User: The target is a siderophore-interacting protein from Agromyces: MRYHAVHEFRVAAEHGDVGRLEAALDPEVAVVVESREPGRSRARVVKGVRDAITVLVHGMAARAGRRIVERSVNGQAGLLVTQDGEATALVNVDFTGSRVSVVWIRVRPDLLRHWNRV

The starting minibinder is: MSEEDEIVRILIRYFSFRLRLAPAMRRDDSDDIDLYYNRIRRMIARLLIALASARNRDSGGSSVTEVDLDDLFDFLLRLRAERRR

Predicted structure:
Amino acid sequence: MRYHAVHEFRVAAEHGDVGRLEAALDPEVAVVVESREPGRSRARVVKGVRDAITVLVHGMAARAGRRIVERSVNGQAGLLVTQDGEATALVNVDFTGSRVSVVWIRVRPDLLRHWNRV
Amino acid sequence: MSEEDEIVRILIRYFSFRLRLAPAMRRDDSDDIDLYYNRIRRMIARLLIALASARNRDSGGSSVTEVDLDDLFDFLLRLRAERRR
Repeated sequence: MRYHAVHEFRVAAEHGDVGRLEAALDPEVAVVVESREPGRSRARVVKGVRDAITVLVHGMAARAGRRIVERSVNGQAGLLVTQDGEATALVNVDFTGSRVSVVWIRVRPDLLRHWNRV
Repeated sequence: MSEEDEIVRILIRYFSFRLRLAPAMRRDDSDDIDLYYNRIRRMIARLLIALASARNRDSGGSSVTEVDLDDLFDFLLRLRAERRR
């Protein structure tokens, strides 16, 4: 489990802290934004630190009603994003060495627009 | 289509459906299904990253690639079936 590293990632993302995100992310990081409806799943892949930070800040930075909670997701340290008390996204975080290499986000389809800004 | 391929497909769909966005908190326990889910998710992430890299070279460097995961799985299962003799 990578609880400390996931915590540092959450704090950086929640505060929109570009410098700390740059330090936490692998240079080859990818963000996968998965949206699903019954019988259909789509994924958007955003590669690279600069575009990854843009997506992560738009989807995770603090704003009215949004909360990010550290939770076990699929048996690993991960994140739950809520809006006004309702779950909007589940986040799995993968590491290469000490740095985040993949952020896999499962998002409610009606909220996908908050994660597609590059 | 082999039984292995169908099991992989079922596991991805099963965990995706089970982990809908409702706040279904899971304890950190010995659920083997979570282990297989994470293994499959990481494999698919590698494939998506490789596909995105190839498309960025072809499309002049766009950093965003959209993939239909159901189509991807269908394609991979067909390739595996064609390679068996």

Where do they meet?

Reply: Mostly on the target's strands. The binder's second helix lies across target N74, Q76, D94 and W104, while a short binder strand and its flanks pair with the target backbone from S41 to K47. All structures and binding effects here are computed predictions, not experimental findings.

User: After D34L and N38H, how well does this binder bind?

Reply: Probably far less well than before. In the second helix, D34 hydrogen-bonds to target N74, and N38 to target Q76 and the N74 backbone. The variant has no reliable predicted placement. Leucine's side chain cannot hydrogen-bond and histidine has a different reach, so either edit could be responsible.

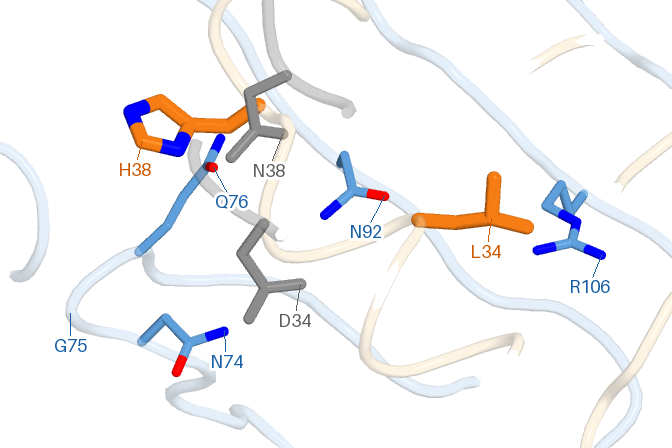
D34L and N38H near target N74, G75 and Q76, with old side chains gray, new ones orange and target residues blue. The close-ups each come from a single predicted structure, whose polar contacts are dashed; the description keeps to bonds found in a majority of the models.

User: Does the F15V, D34Y variant show enhanced affinity over the running best?

Reply: No, predicted affinity is diminished. Binder position 15, in the first helix, has no stable target contact either way. Y34 still rests against target N74 but loses aspartate's hydrogen bond, and the binder shifts. That loss may matter, as may altered packing within the binder.

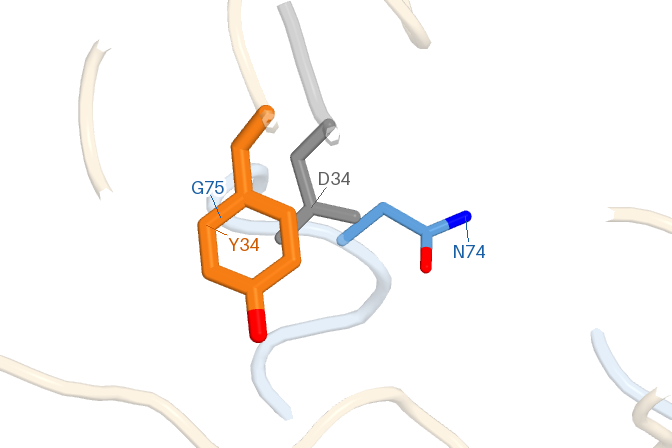
D34Y beside target N74 and G75.

User: What's the effect of S53N on binding?

Reply: Neutral, as modelled. At this end of the second helix, serine and asparagine both hydrogen-bond to target K47, suggesting that either small polar side chain serves. The starting design remains the running best.

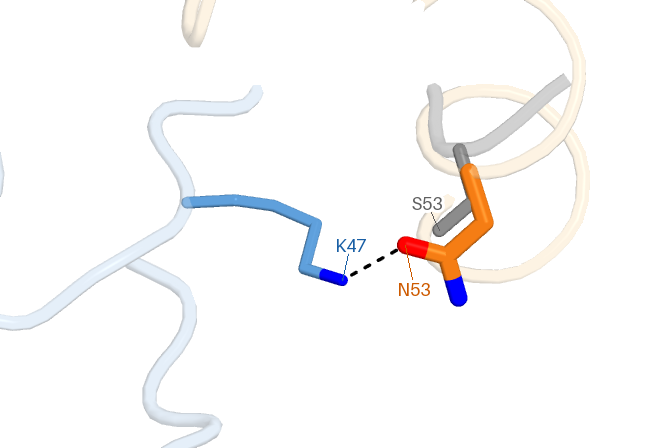
S53N beside target K47.

User: After R20H and A45K, how well does it bind?

Reply: It is expected to bind much less well. R20, in the first helix, makes no lasting target contact, while A45 sits against target W104. The variant finds no convincing binding mode. A long, charged lysine may be hard to accommodate there, but its effect cannot be separated from that of R20H.

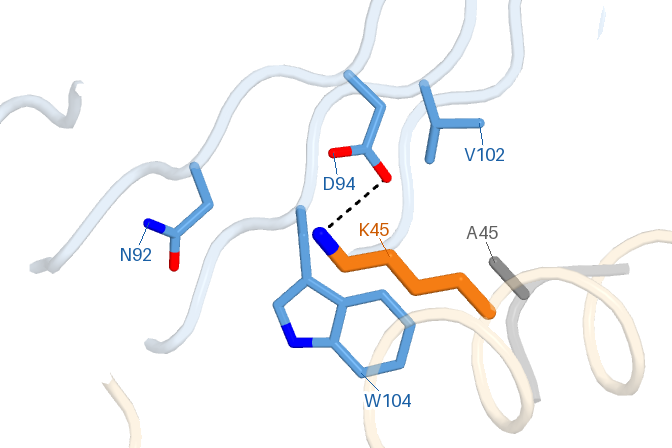
A45K near target D94, V102 and W104.

User: Does the R26T, L48W variant show enhanced affinity?

Reply: No, it is predicted to be greatly diminished. R26, in the first helix, has no consistent target partner. L48 nestles against target V45 and W104, a hydrophobic patch that tryptophan might overfill. That is only an inference, since the edits come together and the variant's position on the target is uncertain.

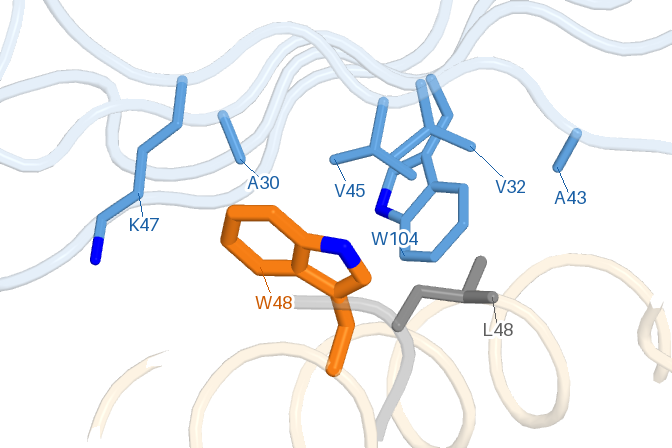
L48W near target V32, V45 and W104.

User: What's the effect of R41Y with V64L?

Reply: Strongly negative, by prediction. Binder R41 lies along target N92 and W104 and forms a salt bridge with target D94. V64, on the binder strand, touches target V118. No dependable complex emerges. Tyrosine cannot supply arginine's charge, though V64L may also contribute.

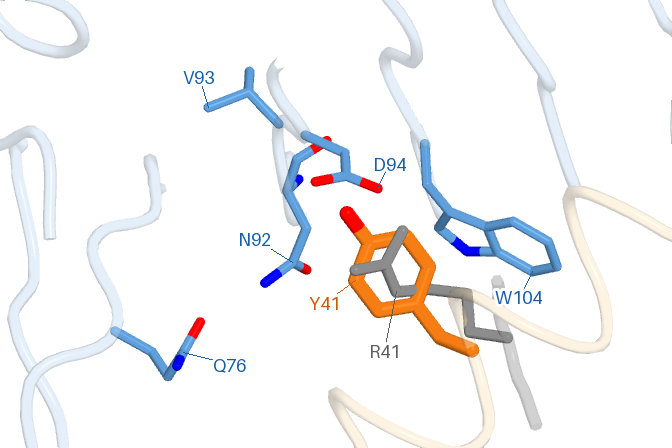
R41Y near target N92, D94 and W104.

User: After R41L alone, how well does it bind?

Reply: Far less well in the prediction, and the variant cannot be placed reliably. This isolates binder position 41. Leucine offers hydrophobic surface but lacks the length and positive tip that pair with target D94, so packing alone seems insufficient.

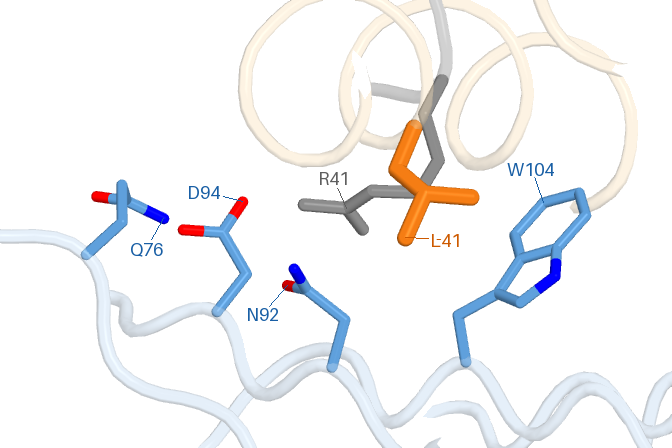
R41L near target N92, D94 and W104.

User: Does M25G with I49L enhance affinity?

Reply: No, computed affinity falls sharply. M25 has no stable target contact, I49 touches target A30 and K47, and the variant has no well-defined bound arrangement. Glycine may loosen the first helix, or leucine's different branching may fit poorly.

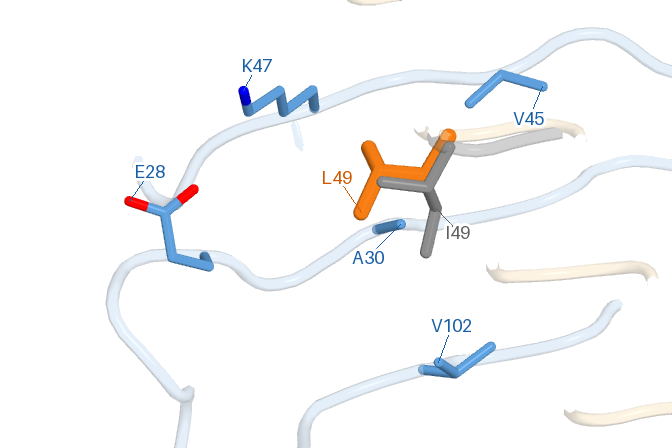
I49L near target A30, K47 and V102.

User: What's the effect of R27M with L48P?

Reply: Negative, by a wide predicted margin. R27, in the first helix, does not steadily engage the target. Proline removes the leucine that meets target V45 and W104 and probably distorts the second helix, though no trustworthy complex is available to show this.

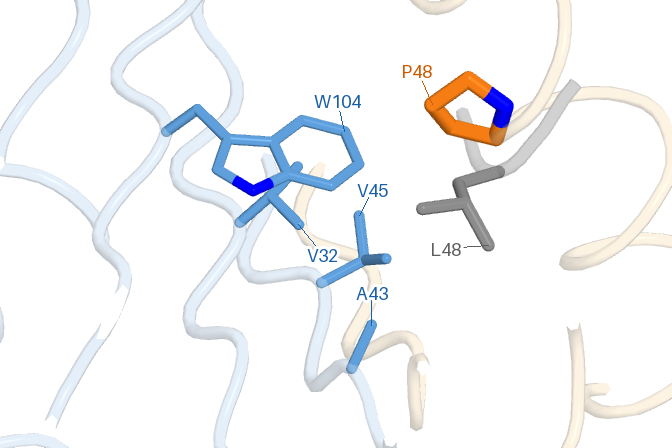
L48P laid onto the earlier design's pose, near target V45 and W104.

User: After V67F and D68E, how well does it bind?

Reply: It is predicted to bind better than before. On the binder strand, F67 keeps valine's backbone hydrogen bond with target A43 and adds packing against target V45. E68 keeps the salt bridge to target R40 and also lies against target R42. Both larger side chains seem to reach more surface, so neither gets sole credit. This variant becomes the running best.

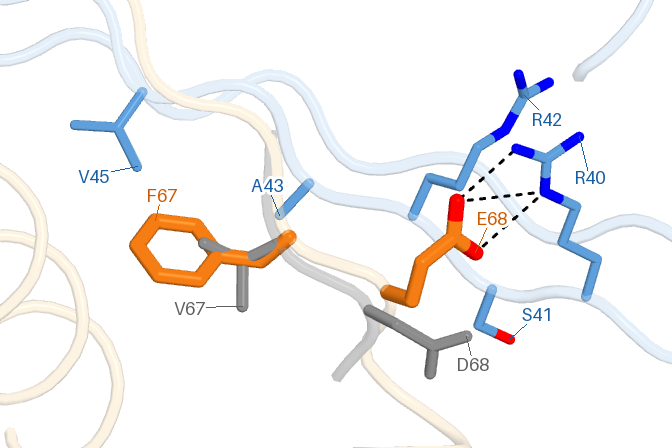
V67F and D68E along target R40, R42, A43 and V45.

User: Does the I44L variant show enhanced affinity over that running best?

Reply: Yes, predicted affinity is enhanced. Both side chains meet target W104 from the second helix, while binder L48 loses its contact with target V45. Leucine may fit the indole ring better, but the contacts alone don't explain the gain. I44L is carried forward.

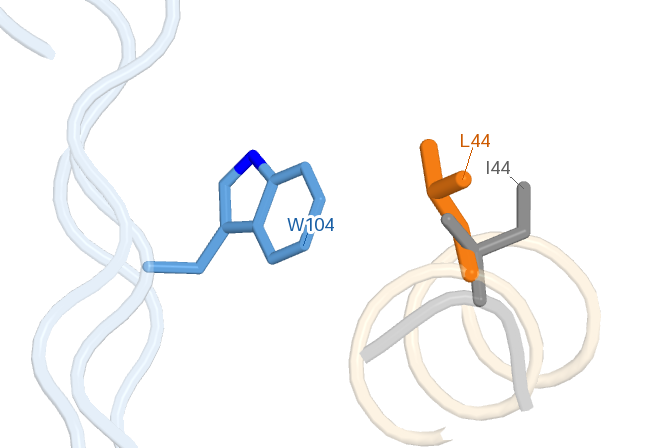
I44L beside target W104.

User: What's the effect of R41E with I49F?

Reply: Strongly negative in the prediction, with no credible docked arrangement. Glutamate puts a negative charge where arginine pairs with target D94, probably causing repulsion. Phenylalanine may also crowd the spot where I49 meets target A30.

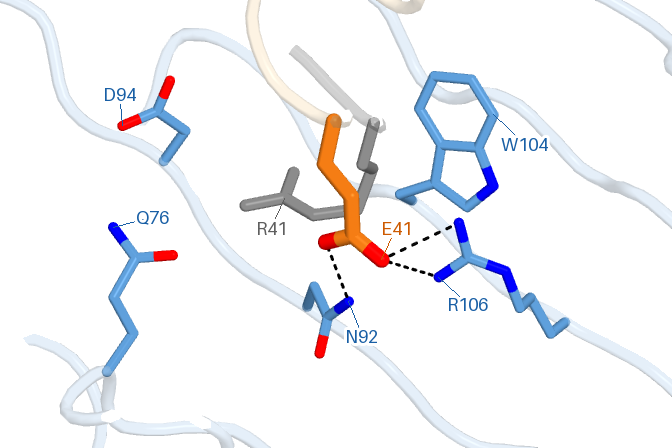
R41E near target N92, D94 and W104.

User: After R41S and V64M, how well does it bind?

Reply: Much less well, as modelled. Binder S41 still touches target W104 but loses target N92 and the D94 salt bridge. V64 meets target R44, V46 and V118 in the running best, whereas M64 misses V118. The binder shifts, with D34 and Y37 leaving target N74 and I49 gaining target V32 and V102. Given R41L, losing arginine is the likelier cause.

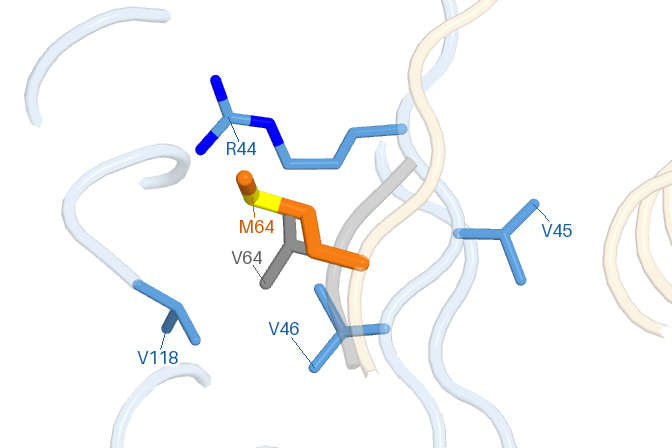
V64M near target R44, V46 and V118.

User: Does the N38L, F67Q variant show enhanced affinity?

Reply: No, predicted affinity is greatly diminished, and the variant has no settled position on the target. In the running best, N38 hydrogen-bonds to the target N74 backbone and rests on target Q76, while F67 pairs with the target A43 backbone and covers target V45. Leucine's side chain cannot make asparagine's hydrogen bond, and glutamine brings a polar group to a hydrophobic surface. Either mismatch could account for the drop.

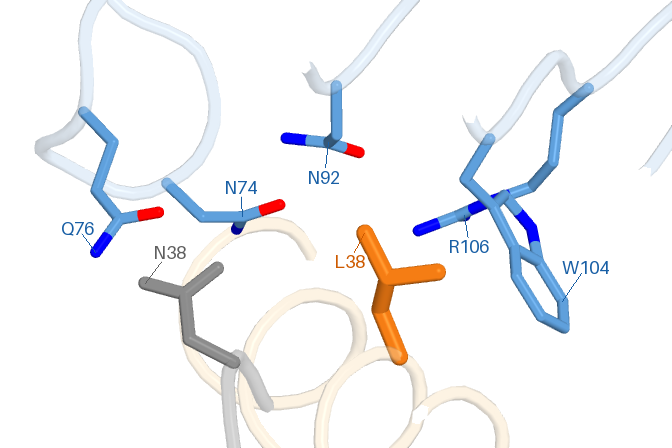
N38L laid onto the earlier design's pose, near target N74, Q76 and N92.

User: What's the effect of V64I?

Reply: Neutral, by prediction. Like valine, isoleucine is beta-branched, suits a strand and contacts target R44, V46 and V118. Its extra carbon seems to add little, and V64 stays.

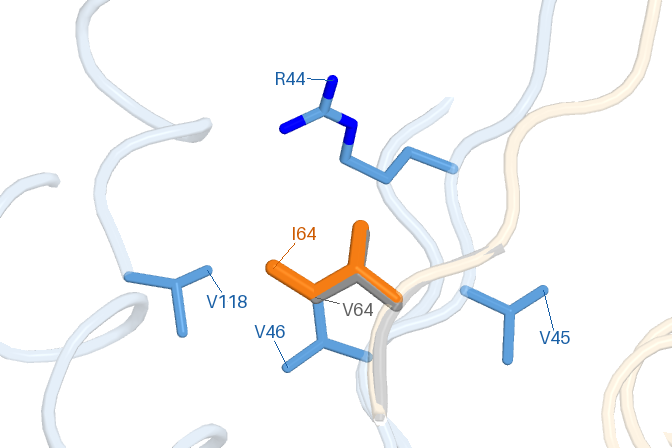
V64I near target R44, V46 and V118.

User: After Y37V and S53A, how well does it bind?

Reply: It is expected to bind less well than before. In the second helix, Y37 leans on target N74 and hydrogen-bonds to target R106, whereas the shorter valine only grazes N74. Alanine gives up serine's hydrogen bond to target K47. The binder also moves, so that its Y14 gains hydrogen bonds to target E34 and R36 and its N38 settles against target N74, while its D34 loses the hydrogen bond to N74 and its R42 loses the salt bridge to target D94. The new contacts apparently do not make up for the lost ones, though each edit's share is unclear.

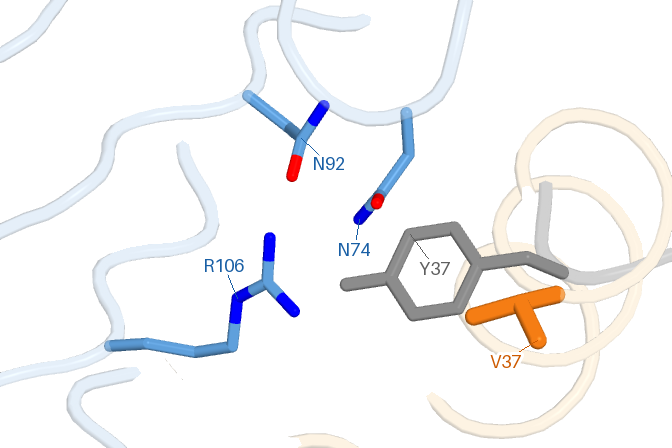
Y37V near target N74, N92 and R106.

User: Does the R42Q, A45Q variant show enhanced affinity over the running best?

Reply: No, computed affinity is comparable. Binder R42, in the second helix, hydrogen-bonds to target Q76 and forms a salt bridge with target D94, while Q42 only brushes them. One turn along, Q45 keeps alanine's contact with target W104, reaches target V102 and makes its own hydrogen bond to D94. Binder I49 also gains V102. The gains at position 45 may offset the losses at 42, and neither edit is carried forward.

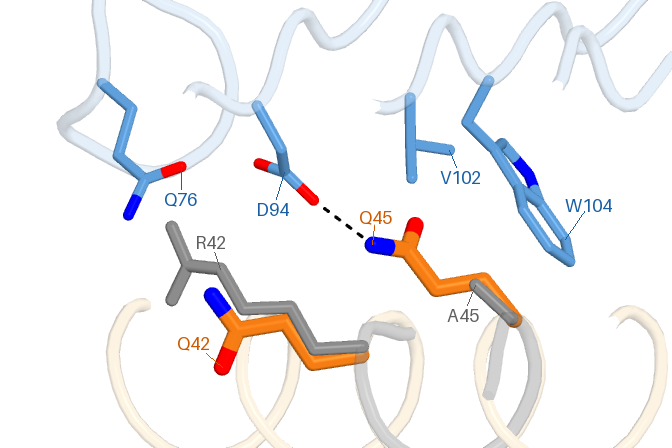
R42Q and A45Q near target Q76, D94, V102 and W104.

User: What's the effect of E66D with L77D?

Reply: Positive, as predicted. On the binder strand, D66 keeps glutamate's salt bridge with target R44 but no longer packs against it. Position 77, in the third helix, has no lasting target contact before or after. Elsewhere in the binder, L48 regains target V45, E68 switches its salt bridge from target R40 to target R42, D70 gains a hydrogen bond to the target R40 backbone, and D34 loses its hydrogen bond to target N74. The shorter aspartate may let the strand settle differently, or the added negative charge at 77 may suit this arginine-rich region. The two effects cannot be separated, and both edits join the running best.

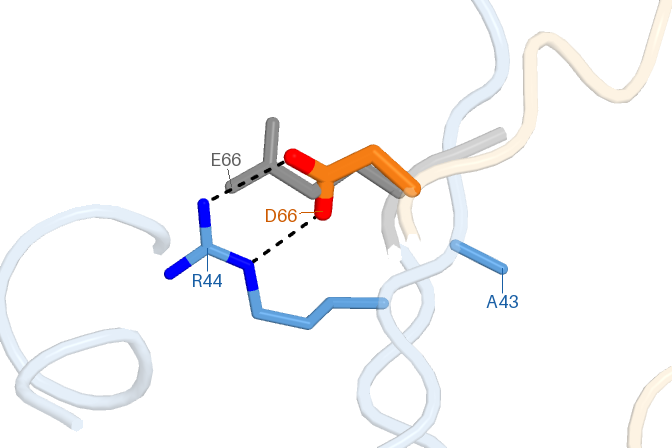
E66D beside target A43 and R44.

User: Which design is best overall?

Reply: The one carrying I44L, E66D, V67F, D68E and L77D: MSEEDEIVRILIRYFSFRLRLAPAMRRDDSDDIDLYYNRIRRMLARLLIALASARNRDSGGSSVTDFELDDLFDFLDRLRAERRR

It is predicted to bind far better than the starting design, and its interface is modelled with confidence.

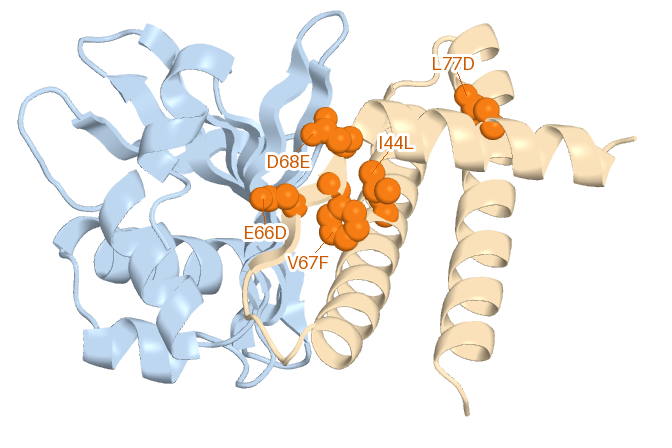
The whole final complex, with the target pale blue, the binder pale orange and the side chains that differ from the start as orange spheres.

User: What does this target want from a binder?

Reply: The predictions favor a helix that covers target W104 and engages target D94. The clearest preference is for arginine at binder position 41, since every variant replacing it fares far worse, including R41L alone. Around it, they favor leucine over isoleucine at 44, with medium-sized hydrophobic side chains at 48 and 49. Binder D34, Y37, N38 and R42 form a polar rim against target N74, Q76, D94 and R106, although glutamines at both 42 and 45 serve about as well as arginine and alanine. Serine or asparagine at 53 suits target K47.

They also favor a strand that, with its flanks, pairs with the target backbone from S41 to K47. It carries valine or isoleucine at 64, phenylalanine at 67 against target V45, and acidic side chains at 66 and 68 facing target R44 and R42. Binder L69 and D70 continue the contact around target S41.

The predictions argue against hydrophobic replacements in the polar rim, lysine at 45, tryptophan or proline at 48, leucine or phenylalanine at 49, and glutamine at 67. Each of those appears only alongside another edit, so they are less certain warnings than the one against removing arginine at 41.